Target, a 5-oxoprolinase subunit B family protein from Pseudomonadota (possibly one domain of it): ICIRDRGKTIEIPVDYGGEYATDLPALCDLSGLSDREVVRIHHEATYRVFALGSAPGFGYLHGLDPRIYMPRKTVPSLKIPKGCVTIGGMQTGVAMLTGPNGWNSIGFATLEMFDPTLPSPAMMAPGDTVRFLPARIEL

Starting antibody Fv: VH: QVQLVQSGAEVKKPGSSVKVSCKASGGTFRDLTISWVRQAPGQGLEWMGRIKPRRGKTNYAQKFQGRVTITADESTSTAYMELSSLRSEDTAVYYCASEEDLTEDDFEPKEIWGQGTMVTVSS VL: DIQMTQSPSSLSASVGDRVTITCRASQGVNSNLAWYQQKPGKAPKLLIYDASSLQTGVPSRFSGSGSGTDFTFTISSLQPEDIATYYCQQQRNEVRTFGGGTKVEIK

This is the structural model for those sequences.
């Protein structure tokens, strides 16, 4: 696990596809893109932490390519696992709590981004840069 | 580079079963997806099913559901396709094909086909 | 399972001709469509993935277009070595489906 104290860039390993990418088919339907192209577009973009959310360590990430915008679900999924890499509207982020969630899951990240035992518990801060690195692509 | 070598030709009677093997080398077997495709003489390609060895997940075309079983043995890097209740119309060349998981630097499919196995069903 | 209707079933053309083959899916498959070439006695070879992306090493005279339900495969200038049967395959979900194939011959 790589934590950058003065980091302007946070790199998050992601398992794209697989069992946690429950909304990837719907995103493909909405965008008209293949699953391969959705993954390429998402991971190649550079994101900026716009703001932190109420869930500890959750960052709203800006920079999502308009081709893969996807509205939040009107009826949230009953249970989105902590770690799911998600899209909500024009933003992307990593779920920090397991539970009901209207964002659209396309992958999974195991990197711990909130540790309450540290002086600065949240890895992300507004203005930080985030990149997603494919650790596995299971489509 | 991945290579796939299939078992030899088989002649079977109606009502019996056939099990074709597909041995992979030159890659990481559990990171492959192994598919089975058949082709009757003079006919088109027919996708039968697939397995992802990592979790043992299988998917079958509806036409073969209930008659086909695809399995994988990680210790021998070998996938198997078993087709039961054989009929004369099951006479075909059976292919296995593999696809590797994509990497961040290369989103091009890496697809390799076995040499094919002729299965003849006759009385 | 998604049905794939490929047309024509066969065609004859002269060297240098433009050849067009179509596939229609029974439901939308986005851009998850591949084109394969199969020469007699050989396993199929992938030419095009994601509807329009060319595999490395495949000549540029081959191309694909379309999304959703309607797809086109084109050989811009038919060559003698292009005698083969061509298949589309939808790859939208875990169960894949081939089209019926198009046998391409030289006049």
């Amino acid at each position: 696990i790589c934590i950058r104290d003065r980091g302007k860039t946070i790199e998050i390993p992601v398992d794209y596809g697989g069992e946690y990418a429950t909304d990837l088919p719907a995103l493909c339907d909405l965008s008209g893109l293949s699953d391969r192209e959705v993954v390429r577009i998402h991971h190649e973009a550079t994101y900026r932490v716009f703001a932190l959310g109420s869930a500890p360590g959750f960052g709203y990430l800006h920079g999502l390519d308009p081709r893969i915008y996807m509205p939040r679900k009107t009826v949230p999924s009953l249970k989105i696992p902590k770690g799911c890499v998600t899209i909500g509207g024009m933003q992307t982020g990593v779920a920090m709590l397991t539970g009901p969630n209207g964002w659209n899951s396309i992958g999974f990240a195991t990197l711990e981004m909130f540790d309450p035992t540290l002086p600065s518990p949240a890895m992300m801060a507004p203005g930080d840069t985030v990149r997603f690195l494919p650790a596995r692509i299971e489509l | 580079q991945v290579q796939l070598v299939q078992s030899g030709a088989e002649v079977k009677k109606p009502g019996s079963s056939v099990k074709v093997s597909c041995k992979a080398s030159g890659g990481t077997f559990r990171d492959l997806t192994i598919s089975w495709v058949r082709q009757a003489p003079g006919q088109g390609l027919e996708w039968m099913g697939r397995i992802k060895p990592r979790r043992g997940k299988t998917n079958y075309a509806q036409k073969f559901q209930g008659r086909v079983t695809i399995t994988a043995d990680e210790s021998t890097s070998t996938a198997y396709m078993e087709l039961s209740s054989l009929r004369s119309e099951d006479t075909a060349v059976y292919y296995c094909a593999s696809e590797e998981d994509l990497t961040e630097d290369d989103f091009e499919p890496k697809e390799i086909w076995g040499q094919g196995t002729m299965v003849t069903v006759s009385s | 399972d998604i049905q794939m209707t490929q047309s024509p079933s066969s065609l004859s053309a002269s060297v240098g001709d433009r050849v067009t083959i179509t596939c229609r899916a029974s439901q939308g498959v986005n851009s998850n469509l591949a084109w394969y070439q199969q020469k007699p006695g050989k396993a199929p070879k992938l030419l095009i993935y994601d509807a329009s992306s060319l595999q490395t090493g495949v000549p540029s005279r081959f191309s694909g277009s379309g999304s959703g339900t309607d797809f086109t495969f084109t050989i811009s200038s038919l060559q003698p070595e292009d005698i083969a049967t061509y298949y589309c395959q939808q790859q939208r979900n875990e169960v894949r489906t081939f089209g019926g194939g198009t046998k391409v011959e030289i006049k």

No binding measurements were used here: every structure and outcome is a prediction. Residues are numbered sequentially along each chain, not by an antibody scheme.

The site spanned a helical region of the target, from about P25 to H43, and a stretch near its C-terminus, from L133 to L139. Heavy-chain CDR-H3 bridged the two, with L102 and F107 resting against target R36 and I137, while CDR-H2 reached the C-terminal stretch and target E19. The light chain met the target between C28 and E37.

The first mutant swapped R to G at heavy-chain position 55 and E to D at heavy-chain position 104, and was predicted to diminish binding relative to the start. R55 had formed salt bridges with target E19 and E138, and E104 had leaned on target P134. Glycine cannot pair with acids and aspartate has less reach, but the mutant could not be placed reliably, and neither swap can be blamed alone.

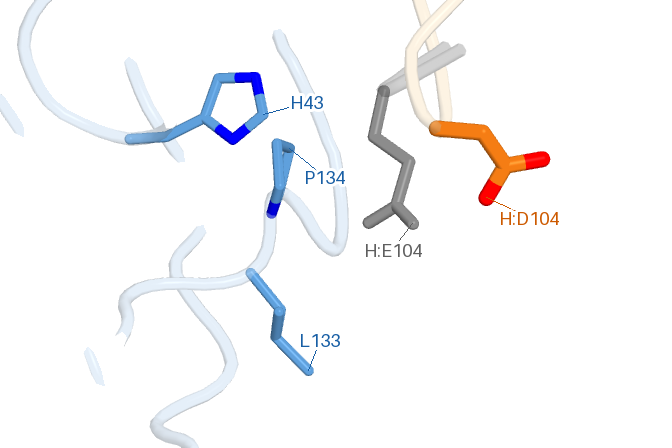
Heavy-chain E to D at position 104 near target H43, L133 and P134, with the old side chain gray, the new one orange and target residues blue. Throughout, dashed lines are the polar contacts of just the one model drawn; the text follows the consensus of the predictions, so the two can differ.

Swapping E to R at heavy-chain position 104 was predicted to boost binding. Arginine kept the contact with target P134 and added a hydrogen bond to its backbone. Its long arm and hydrogen-donating tip plausibly suited an exposed carbonyl better than an acid did. This mutant became the running best.

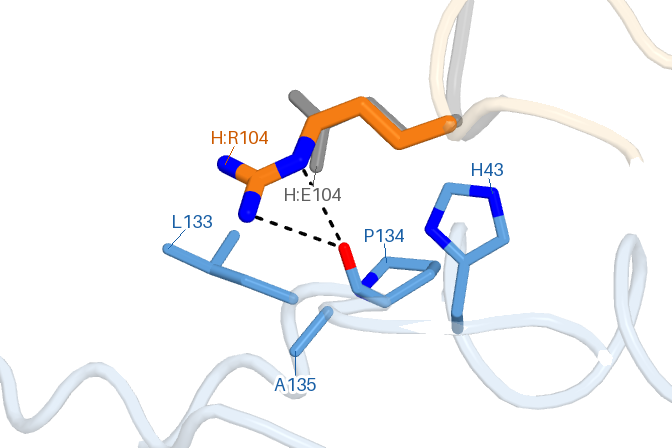
Heavy-chain E to R at position 104, with target H43, L133, P134 and A135.

With R to I at heavy-chain position 104, predicted binding diminished sharply, and no dependable pose emerged. Isoleucine is short, branched and nonpolar, so it probably could not reproduce the way arginine lay along target P134 and bonded to its backbone. R104 stayed.

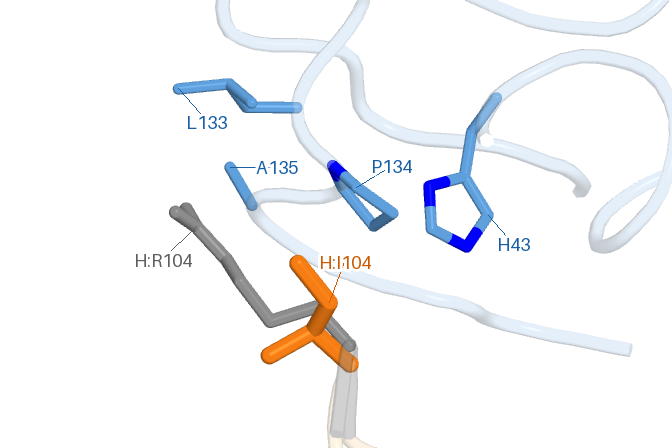
Heavy-chain R to I at position 104, with target H43, L133, P134 and A135.

A swap of D to W at heavy-chain position 101 was predicted to diminish binding. Aspartate had only grazed target R136, I137 and E138, whereas tryptophan pressed against them, and heavy-chain K52 gained a salt bridge to target E138. These added contacts do not explain the loss, a reminder that a fuller interface need not be a better one. D101 was kept.

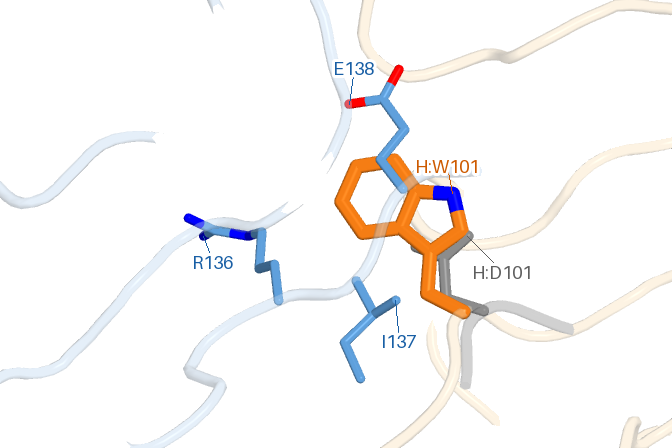
Heavy-chain D to W at position 101, with target R136, I137 and E138.

The next mutant combined N to S at light-chain position 32 with Y to K at light-chain position 49, and was predicted to boost binding. N32 had rested on target S34, while the smaller serine only brushed S34 and D35. Lysine kept the tyrosine's contact with target R36, despite bringing like charges together, and heavy-chain F107 lost its packing against that arginine. The contacts offer no clear reason for the gain, and the credit cannot be divided. Both swaps entered the running best.

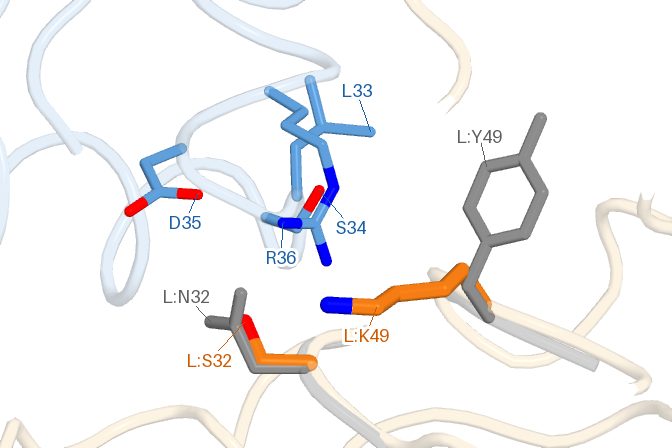
Light-chain N to S at position 32 and Y to K at position 49, with target L33, S34, D35 and R36.

Changing L to P at heavy-chain position 102 was predicted to diminish binding greatly, and left the binder's placement uncertain. Leucine had nestled against target R36 and I137. Proline has less reach and constrains the backbone, so it may have both removed that packing and bent CDR-H3. The running best was unchanged.

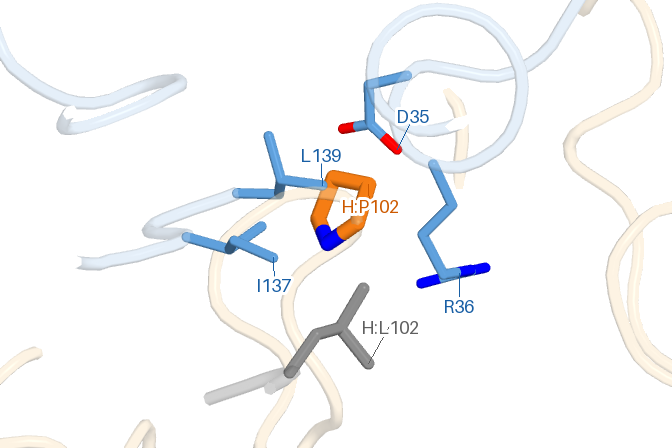
Heavy-chain L to P at position 102, overlaid on the earlier pose, with target D35, R36, I137 and L139.

For R to M at heavy-chain position 104, the prediction was diminished binding. In the running best, arginine now lay against target L133 and P134. Methionine did likewise and added a main-chain hydrogen bond with P134, while close contact with target R36 passed from light-chain K49 to D50. Since the packing at position 104 survived, arginine's charged tip may offer something that length alone does not. Arginine was retained.

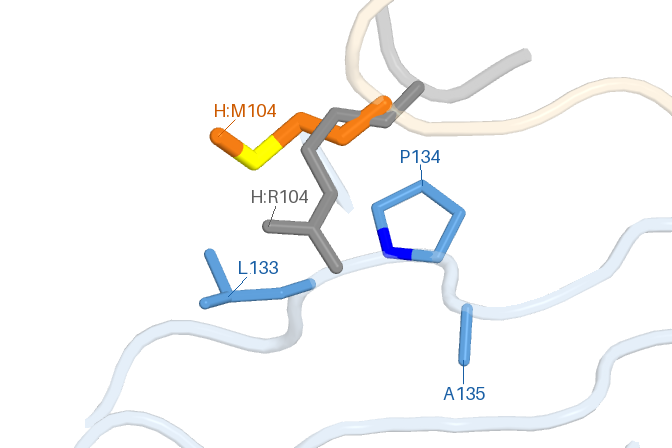
Heavy-chain R to M at position 104, with target L133, P134 and A135.

Together, N to F at light-chain position 30 and S to G at light-chain position 31 were predicted to diminish binding severely. N30 had fitted against target C28, G32 and L33 and hydrogen-bonded to D29. S31 had touched target L33 and bonded to the G32 backbone through both its main chain and its side chain. The mutant had no trustworthy pose, perhaps because neither new side chain can form those bonds, though their separate effects are unknown. Both swaps were dropped.

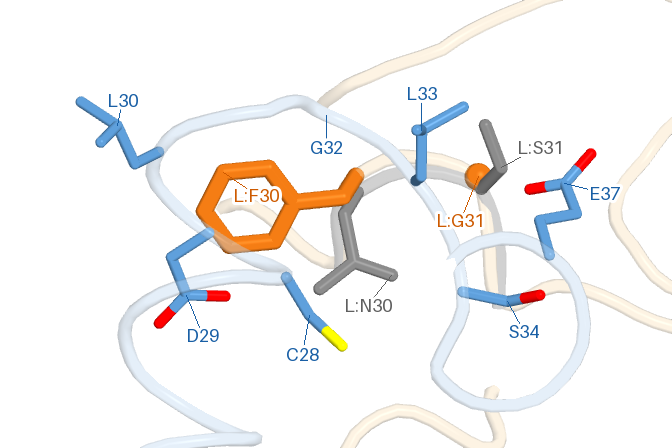
Light-chain N to F at position 30 and S to G at position 31, overlaid on the earlier pose, with target C28, D29, G32 and L33.

Pairing S to D at light-chain position 31 with R to L at light-chain position 92 greatly diminished predicted binding. Leucine could not replace the salt bridge from R92 to target D29, and aspartate put a negative charge where serine had bonded to the target G32 backbone. Either could have contributed, and the complex was too uncertain to show new contacts. Neither was kept.

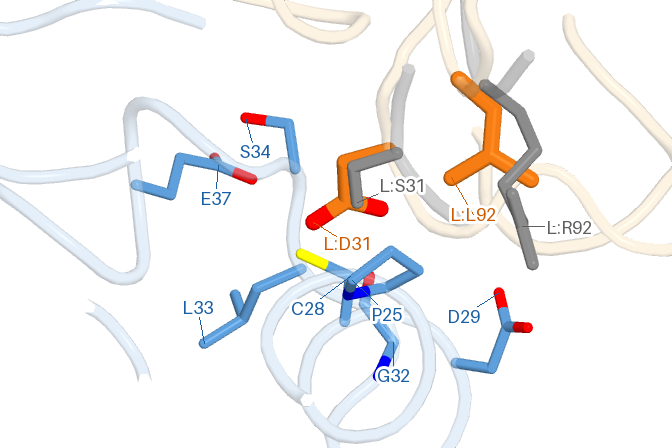
Light-chain S to D at position 31 and R to L at position 92, overlaid on the earlier pose, with target D29, G32, L33 and E37.

On its own, S to E at light-chain position 31 was predicted to diminish binding steeply, again without a reliable pose. Serine's hydroxyl can donate a hydrogen bond to a backbone carbonyl such as that of target G32. Glutamate cannot, and might also be repelled by nearby target E37. S31 remained.

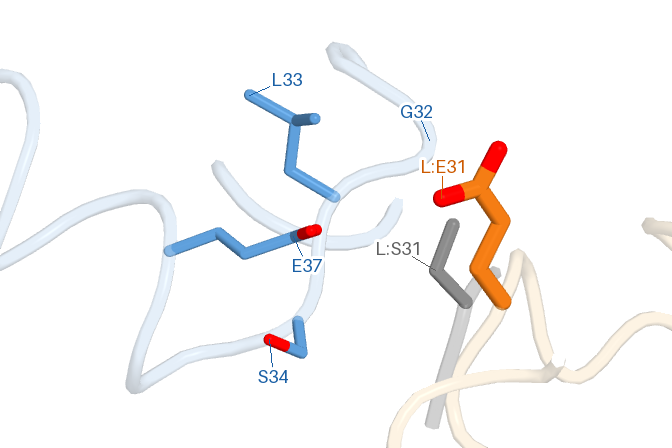
Light-chain S to E at position 31, with target G32, L33, S34 and E37.

The swap of S to A at light-chain position 32 was predicted to diminish binding markedly, and the binder found no well-defined placement. Serine had only skimmed target S34 and D35, so direct contacts hardly explain this. Its hydroxyl may help shape the loop or suit the polar surroundings. It was left in place.

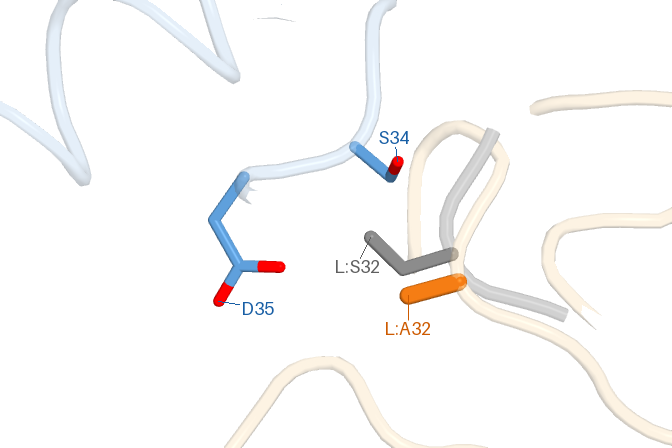
Light-chain S to A at position 32, with target S34 and D35.

Replacing L with T at heavy-chain position 102 brought a large predicted drop in binding. Where leucine had sat against target R36 and I137, threonine merely grazed R136 and I137, and heavy-chain F107 lost contact with target H43. New contacts from heavy-chain K52 to target E138 and light-chain R92 to target P25 apparently did not compensate. As with proline, the shorter side chain probably left the space underfilled, and L102 stayed.

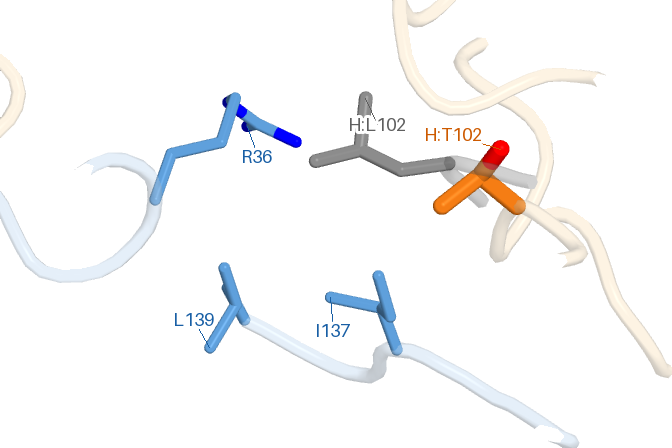
Heavy-chain L to T at position 102, with target R36, I137 and L139.

Swapping R to W at light-chain position 96 was predicted to boost binding. Neither residue made lasting contact with the target, so the interface does not explain the gain. This part of CDR-L3 commonly faces the heavy chain, where an aromatic ring might steady the binding loops. The mutant took over as the running best.

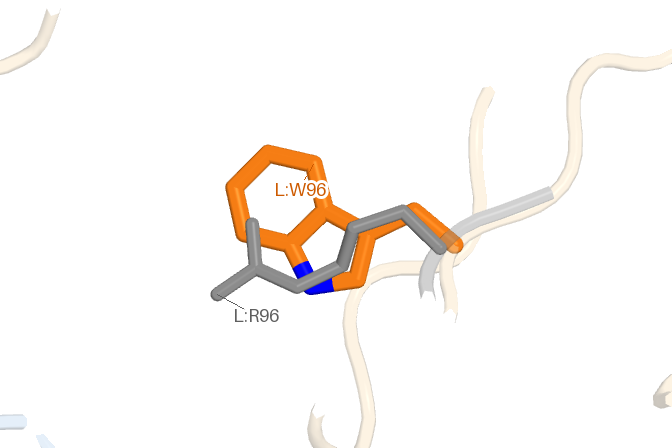
Light-chain R to W at position 96, with no target residue near enough to draw.

With S to R at light-chain position 32, binding was predicted to diminish substantially. Serine had just brushed target S34, whereas arginine pressed on S34 and D35, formed a salt bridge with D35 and approached the like-charged R36. Heavy-chain E99 gained a salt bridge to target R36, but heavy-chain F107 lost its backbone hydrogen bond to that residue, and light-chain N30 lost its packing on target G32 and L33. The long side chain seemed to win contacts by displacing its neighbors. It was not adopted.

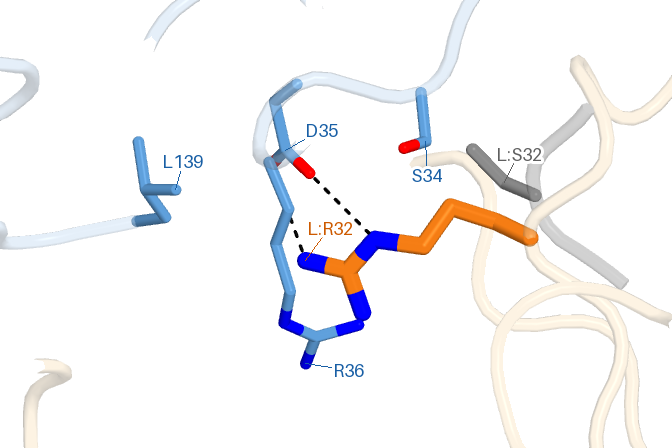
Light-chain S to R at position 32, with target S34, D35, R36 and L139.

A swap of S to I at light-chain position 32 was predicted to diminish binding heavily, with no credible pose. Isoleucine put nonpolar bulk where serine had lightly met target S34. Taken with alanine and arginine, this suggests a position that needs to be both small and polar. S32 was kept.

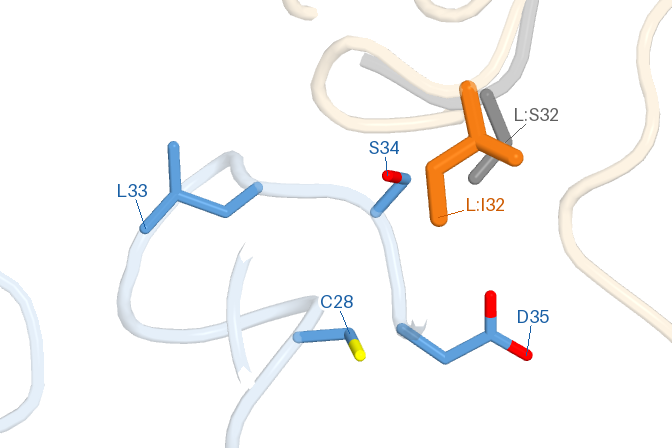
Light-chain S to I at position 32, overlaid on the earlier pose, with target C28, L33, S34 and D35.

Combining R to S at heavy-chain position 54 with L to F at heavy-chain position 102 was predicted to diminish binding greatly. Serine removed a like-charge pairing with target R136, but also most of the contact there. Phenylalanine made a main-chain hydrogen bond with target I137 yet lacked leucine's packing on R36 and I137, and heavy-chain R104 drew away from target L133. Lost packing may have outweighed the charge relief, although neither swap was tested alone. The running best stood.

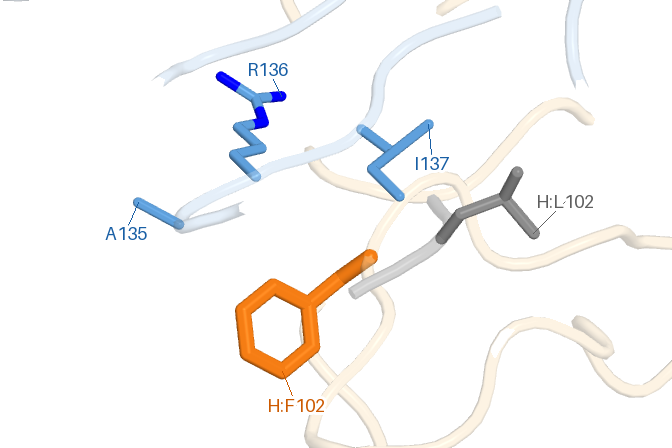
Heavy-chain L to F at position 102, with the earlier binder overlaid on the new pose, beside target A135, R136 and I137.

The best design overall carried E to R at heavy-chain position 104 and, in the light chain, N to S at position 32, Y to K at position 49 and R to W at position 96. Its interface was modelled with confidence, and it was predicted to bind far better than the start.

Final antibody Fv: VH: QVQLVQSGAEVKKPGSSVKVSCKASGGTFRDLTISWVRQAPGQGLEWMGRIKPRRGKTNYAQKFQGRVTITADESTSTAYMELSSLRSEDTAVYYCASEEDLTRDDFEPKEIWGQGTMVTVSS VL: DIQMTQSPSSLSASVGDRVTITCRASQGVNSSLAWYQQKPGKAPKLLIKDASSLQTGVPSRFSGSGSGTDFTFTISSLQPEDIATYYCQQQRNEVWTFGGGTKVEIK

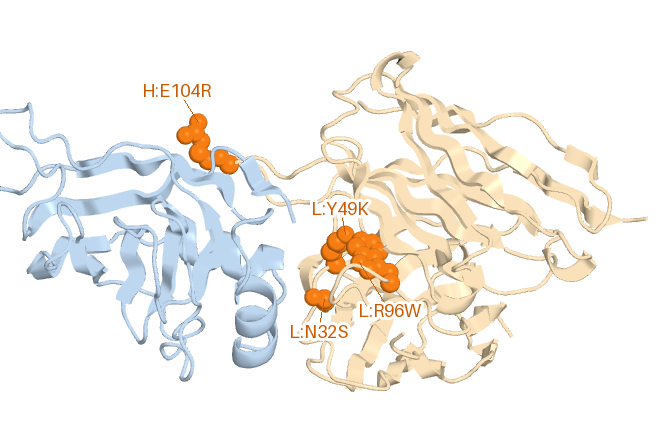
The whole final complex, with the target pale blue, the binder pale orange and side chains that differ from the start as orange spheres.

For this target, the predictions favor a hydrophobic center, with heavy-chain L102 against target R36 and I137 and heavy-chain F107, never itself swapped, against target V39, R40, H43 and I137. Beside target L133 and P134, heavy-chain position 104 did best with long, positively charged arginine. The light chain did best with small polar residues at positions 30 to 32, where N30 and S31 bonded to target D29 and G32, along with K49 (tested only with S32) and W96 away from the target. The salt bridges from heavy-chain R55 to target E19 and E138 and from light-chain R92 to target D29 look worth keeping, though each arginine was removed only in a double mutant. The predictions argue against shortening heavy-chain L102, putting an acid at light-chain position 31, making light-chain position 32 nonpolar or bulky, and adding bulk at heavy-chain position 101 merely to gain contacts.